Client: The target is a DUF3990 domain-containing protein from Prevotellaceae.

Target sequence: MRKVYHGGTCIVDMPLCHVGRNNLDFGKGFYVTDIREQAIGWATRIVNLGLPQWLNVYELDMEFIQNKAKGIVFKSYDQKWLDFIVDSRNGNKPWLGYDYVEGGVADDRVITTIEDYINGDISMEFALKRLSEHQPNNQICILSQSLIDKCLQYIKSEPLNEFARKEVEHA

Starting nanobody sequence: QLQLVESGGGLVQAGGSLRLSCTASGSIAEAGWFRQGPGKEREFVAYIRWSDGTTYYADSVKGRFTISRDNAKNTLYLQMNSLKSEDTAVYYCAARRDIFYSDIVWGKGTRVTVSS

Consultant: Every structure and every effect on binding here is computed rather than measured, and reflects how a model judges the predicted interface.

Client: The first round is A94W in the nanobody, numbering straight along each chain. A94 only grazes target I46. What happens with tryptophan there?

Consultant: The variant is predicted to bind worse, and the model cannot place it reliably on the target. Tryptophan is probably too bulky for the space beside target I46. The starting design remains the incumbent, the best so far.

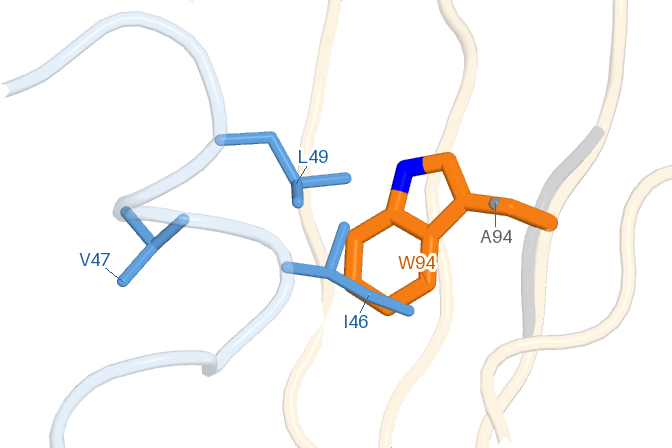
Binder A94W overlaid on the earlier pose near target I46, V47 and L49, with the old side chain gray, the new one orange and target residues blue. Each close-up shows one of several predicted models, with close polar atoms joined by dashes; some don't hold up in repeat predictions, and the text doesn't count them.

Client: What about I99S? Binder I99 rests against target W42 and R45.

Consultant: That is predicted to be harmful, so I99 stays. No dependable binding arrangement emerges. A small, polar serine presumably cannot cover the target's tryptophan ring and the hydrocarbon stem of its arginine as isoleucine does.

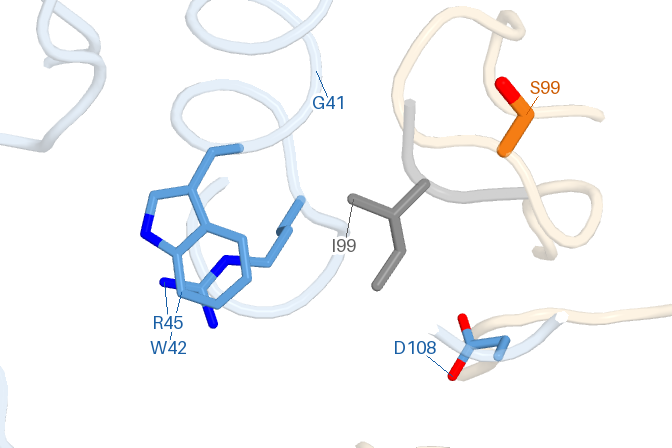
Binder I99S overlaid on the earlier pose, with target G41, W42, R45 and D108.

Client: Next door, binder F100 lies against target Q38, W42 and N137. How does F100I fare?

Consultant: It is predicted to be harmless but no improvement, and the incumbent stands. I100 keeps target Q38 and N137 and loses W42, while binder R96 loses its hydrogen bond to the backbone of target T44. An aromatic ring seems dispensable at this position.

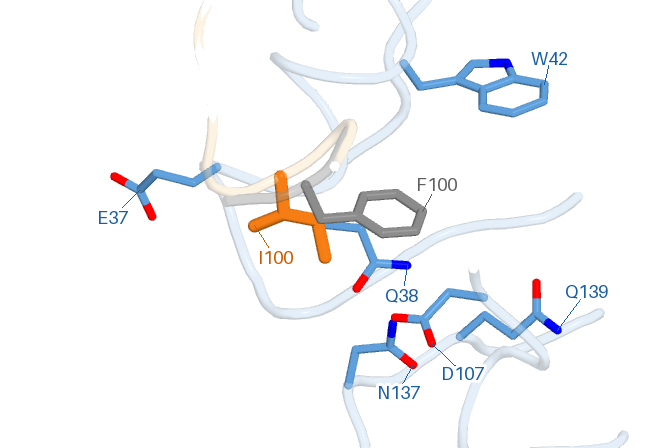
Binder F100I among target residues including Q38, W42 and N137.

Client: Binder E30 leans on target R45 and I46 and hydrogen-bonds to the I46 backbone. What does E30V do?

Consultant: It leaves the nanobody less likely to bind, by the model, so E30 is retained. The variant has no trustworthy placement. Valine is shorter and its side chain cannot hydrogen-bond, so lost reach or polarity may be responsible.

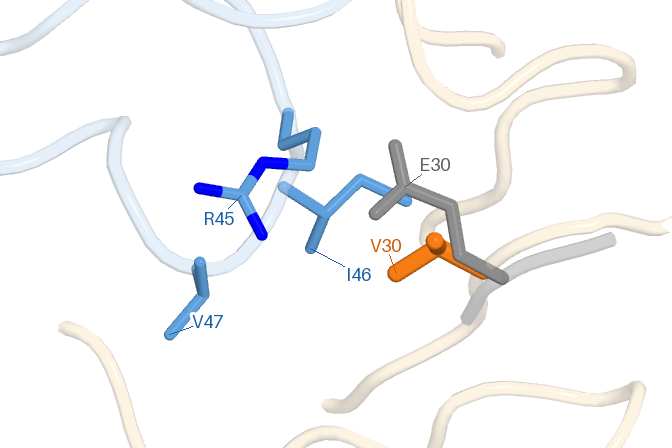
Binder E30V overlaid on the earlier pose, beside target R45, I46 and V47.

Client: Now Y47F+R96A. Binder Y47 sits on target I46 and V47, while binder R96 hydrogen-bonds to target T44 and to the backbones of G41 and T44. What is the verdict?

Consultant: The pair is predicted to bind far better and becomes the incumbent. F47 keeps the tyrosine's partners, and A96 just brushes target I46 and R165. Elsewhere, binder E30 trades its contacts with target I46 for a salt bridge to R45, binder R42 forms a salt bridge with target E162, and binder I99 reaches target D108. Removing a long, positive side chain near target R45 may let the interface settle better despite the lost hydrogen bonds, but this round cannot separate the two mutations.

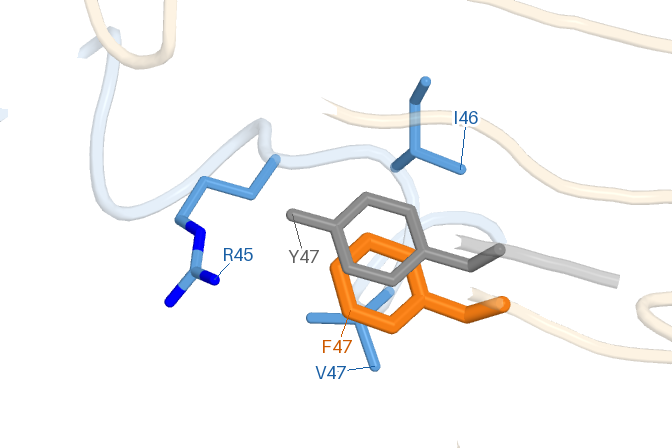
Binder Y47F beside target R45, I46 and V47.

Client: On that background, what about S102D+I104L? Binder S102 has a backbone hydrogen bond with target R165, and binder I104 nestles against target I46, L49 and R165.

Consultant: Predicted binding is much weaker, and neither mutation is kept. The model finds no convincing complex. Aspartate may bring an unwelcome charge near target E167 and E169, or leucine's different branching may spoil the hydrophobic fit.

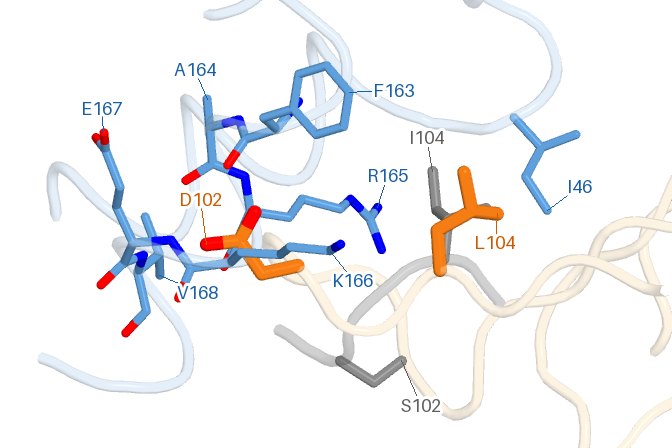
Binder S102D+I104L overlaid on the earlier pose, with target I46 and F163 through V168.

Client: And D98W+I104G? Binder D98 lightly touches target D108 and R165, and I104 still lies on target I46, L49 and R165.

Consultant: This variant is predicted to bind worse, so the incumbent holds. The nanobody docks differently, with W98 skimming target L24 and G104 hardly reaching target I46. Glycine plausibly removes a hydrophobic anchor, though the bulky tryptophan could also drive the shift.

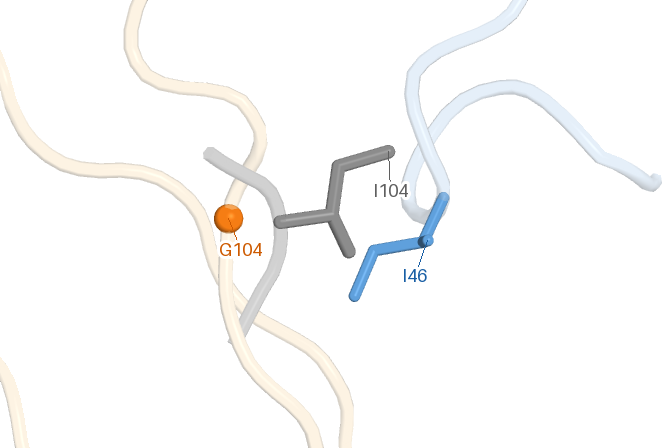
Binder I104G near target I46, with the old binder overlaid on the new pose.

Client: F100I comes up again, now that F100 contacts target Q38, W42, V105 and D107. What does the model say here?

Consultant: Predicted binding is about the same, and F100 remains. I100 rests on target Q38, G41 and W42, while binder Y101 loses contact with target E37. On both backgrounds, a smaller hydrophobic side chain appears sufficient.

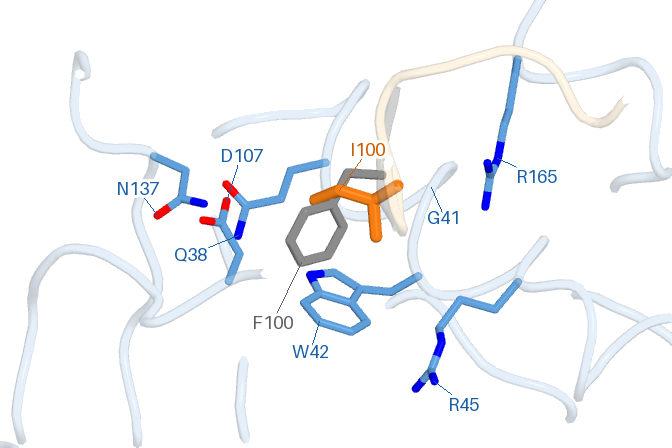
Binder F100I with target residues including Q38, G41, W42 and D107.

Client: How about E30W+A96R? Binder E30 has its salt bridge to target R45, and A96 makes only glancing contact with target I46 and R165.

Consultant: Together they are predicted to be very harmful and are dropped. There is no reliable structure to inspect. Tryptophan cannot make the salt bridge, and restoring arginine may crowd a spot flanked by positive target residues. Either could account for the loss.

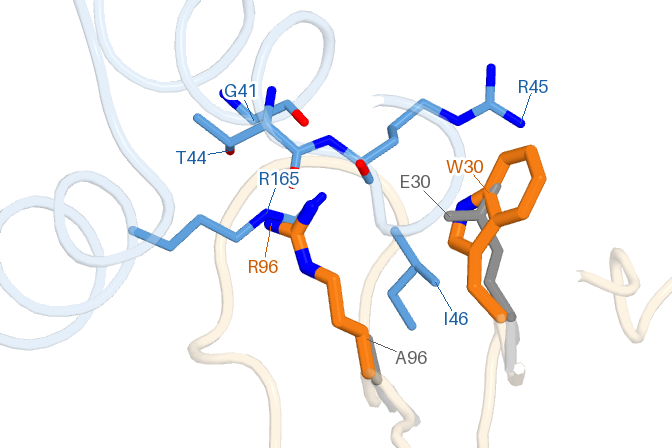
Binder E30W+A96R overlaid on the earlier pose, with target G41, T44, R45, I46 and R165.

Client: The next round is I99S+S102D. Binder I99 presses on target W42, R45 and D108, and both I99 and S102 have backbone hydrogen bonds with target R165. How does it go?

Consultant: By the model, the variant is far less likely to bind, and the incumbent is unchanged. Its position on the target is uncertain. I99S alone is already unfavorable in the starting design, so lost hydrophobic contact probably contributes. The share due to S102D is unknown.

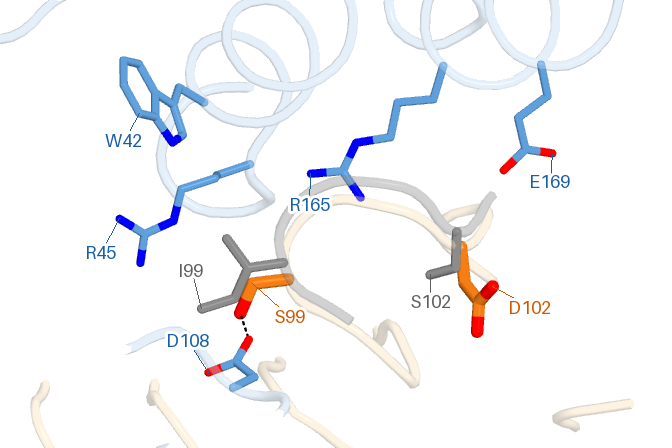
Binder I99S+S102D with target W42, R45, D108, R165 and E169.

Client: What of A31L+F100D? Binder A31 scarcely meets target I46, while F100 covers target Q38, W42, V105 and D107.

Consultant: They are predicted to weaken binding greatly and are set aside. No credible docking results. Aspartate would put a charge against target W42 and near the acidic D107, a harsher change than isoleucine. Crowding by the new leucine is also possible.

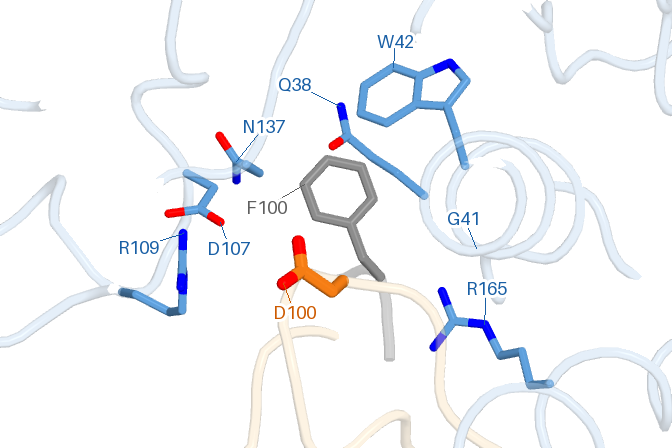
Binder F100D overlaid on the earlier pose, with target residues including Q38, W42 and D107.

Client: Then I99R alone, replacing the isoleucine that lies against target W42, R45 and D108?

Consultant: It is predicted to bind far worse, so I99 stays. The model settles on no firm arrangement. Arginine could in principle pair with target D108, but it would also approach target R45 and R165. Taken with the serine result, this suggests that the position favors a nonpolar side chain.

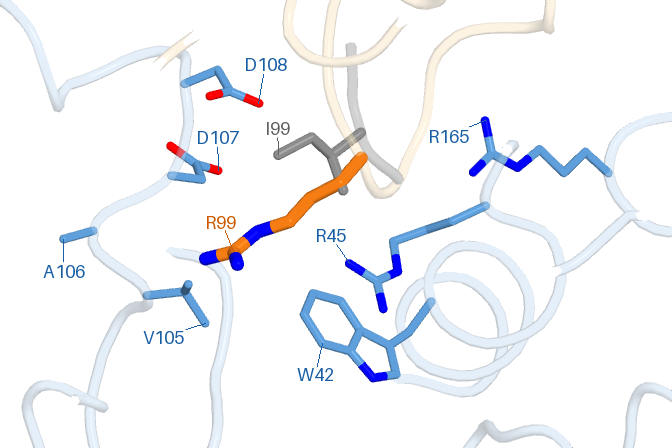
Binder I99R with target residues including W42, R45, D108 and R165.

Client: Now F47Y+D103P. Binder F47 sits on target I46 and V47. Binder D103 touches target K166 and has a backbone hydrogen bond with target E169, whose like charge is close by. What follows?

Consultant: The pair is predicted to be harmless, with no gain to displace the incumbent. Y47 keeps both contacts and adds a hydrogen bond to target R45, and P103 lies against target E167. Binder E30 regains its contacts with target I46, and F100 picks up target G41. Tolerance of tyrosine hints that R96A matters more in Y47F+R96A, although the proline clouds that comparison.

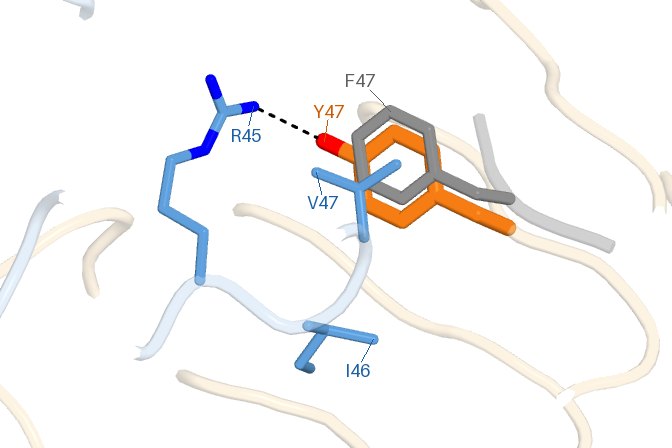
Binder F47Y beside target R45, I46 and V47.

Client: D98R reverses a charge where the binder only grazes target D108 and R165. What is the effect?

Consultant: It is predicted to be helpful and joins the incumbent. R98 lies against target D108, forms a salt bridge with it, and has a backbone hydrogen bond with target R165. Binder F100 gains target G41 and binder W106 hydrogen-bonds to target E162, while binder D103 loses target K166. The likely benefit is that an acid near a target acid becomes a complementary charge.

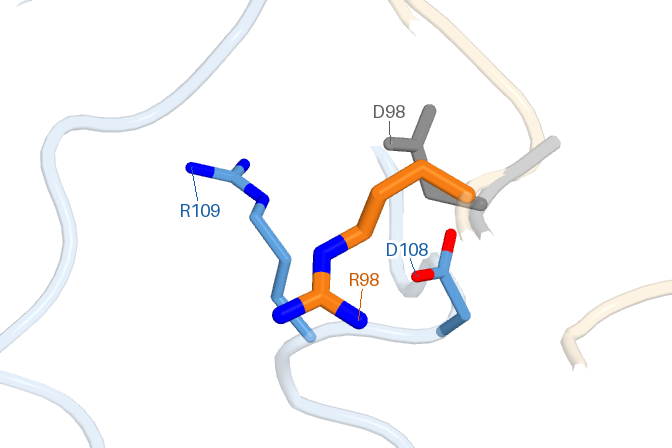
Binder D98R with target D108 and R109.

Client: With R98 in place, binder D103 has no steady target contact. What does D103R do?

Consultant: The variant is predicted to bind more tightly and takes over as incumbent. R103 has a backbone hydrogen bond with target E167. Binder R98 adds a salt bridge to target D107 and a hydrogen bond to the backbone of target A171. Binder Y101 also reaches A171, though I99 loses target W42. R103 shows no salt bridge itself, so the gain may come from removing a negative charge near target E167 and E169 and from seating the loop better.

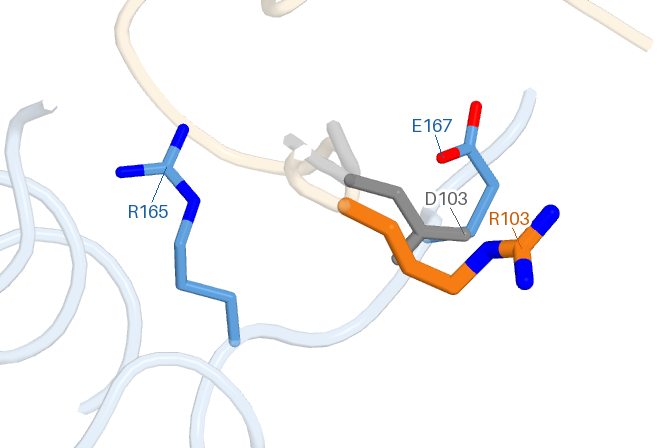
Binder D103R with target R165 and E167.

Client: What about F47D+A94L? Binder F47 rests on target I46 and V47, and A94 is just within reach of target I46.

Consultant: Predicted binding is essentially unchanged, so the incumbent stays. D47 touches target V47 and hydrogen-bonds to its backbone, and L94 sits against target I46. Binder E30 swaps its salt bridge for contact with target I46 and hydrogen bonds to the I46 and V47 backbones. Binder F34 loses target I46, and binder R42 loses its bridge to target E162. The gains and losses seem to cancel, with leucine perhaps fitting where tryptophan does not.

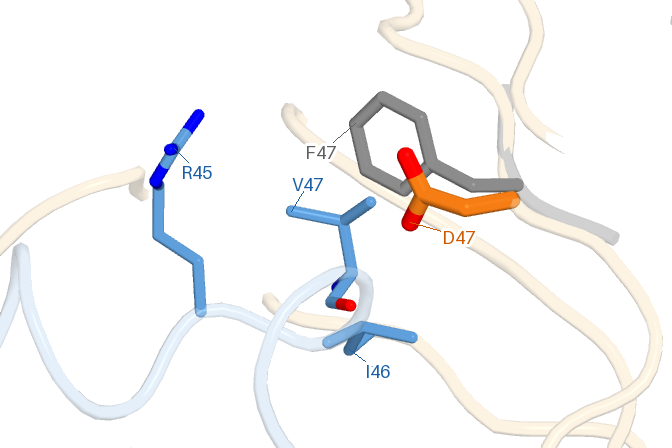
Binder F47D beside target R45, I46 and V47.

Client: And E30D+F47L? Binder E30 lies along target R45 and forms a salt bridge with it, while F47 covers target I46 and V47.

Consultant: The model makes this pair far less likely to bind, and it is discarded. It yields no reliable complex, although both mutations look conservative. Since position 47 accepts tyrosine and even aspartate in other pairs, suspicion falls on the shorter reach of D30, but neither mutation is tested alone.

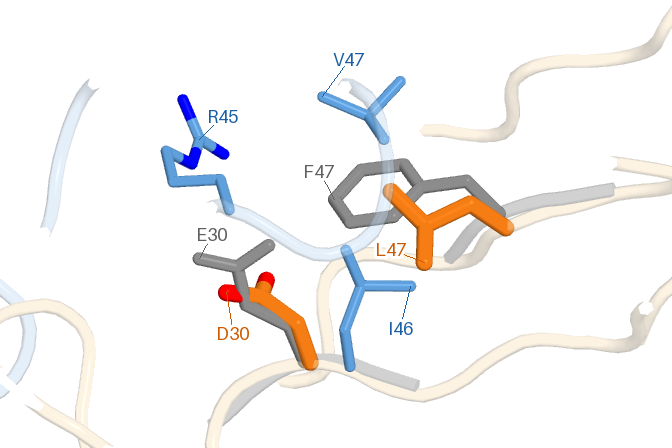
Binder E30D+F47L overlaid on the earlier pose, with target R45, I46 and V47.

Client: Which design is best overall?

Consultant: The one carrying Y47F+R96A+D98R+D103R. It is predicted to bind far better than the start, and its interface is modelled with confidence.

Final sequence: QLQLVESGGGLVQAGGSLRLSCTASGSIAEAGWFRQGPGKEREFVAFIRWSDGTTYYADSVKGRFTISRDNAKNTLYLQMNSLKSEDTAVYYCAAARRIFYSRIVWGKGTRVTVSS

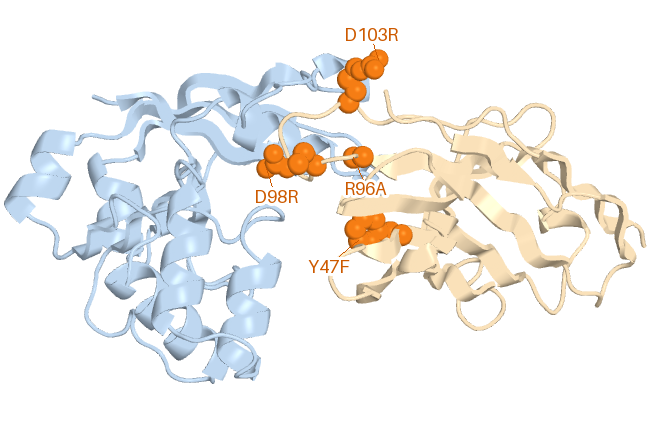
The whole final complex, with the target pale blue, the binder pale orange and side chains that differ from the start as orange spheres.

Client: So what does this target want from a binder?

Consultant: The predictions favor hydrophobic cover for target I46, V47 and L49, supplied by binder F34, F44, F47, Y56, I104 and W106. They also favor nonpolar residues in the binder's long loop: isoleucine at 99, and phenylalanine or isoleucine at 100, facing target Q38 and W42. That loop also holds target R165 through V168 by backbone hydrogen bonds.

Around those contacts, the model prefers complementary charges. Binder E30 pairs with target R45, and binder arginines meet the target's acids: R98 with D107 and D108, R97 with E167, and R42 with E162. Arginine is also preferred to aspartate at binder 103. Alanine looks preferable to arginine at 96, though that evidence comes only from paired mutations.

In the binder, the predictions argue against tryptophan at 94, serine or arginine at 99, and valine at 30. Other replacements of E30, aspartate at 100 or 102, and changes to I104 also deserve caution, although each is seen only alongside a second mutation.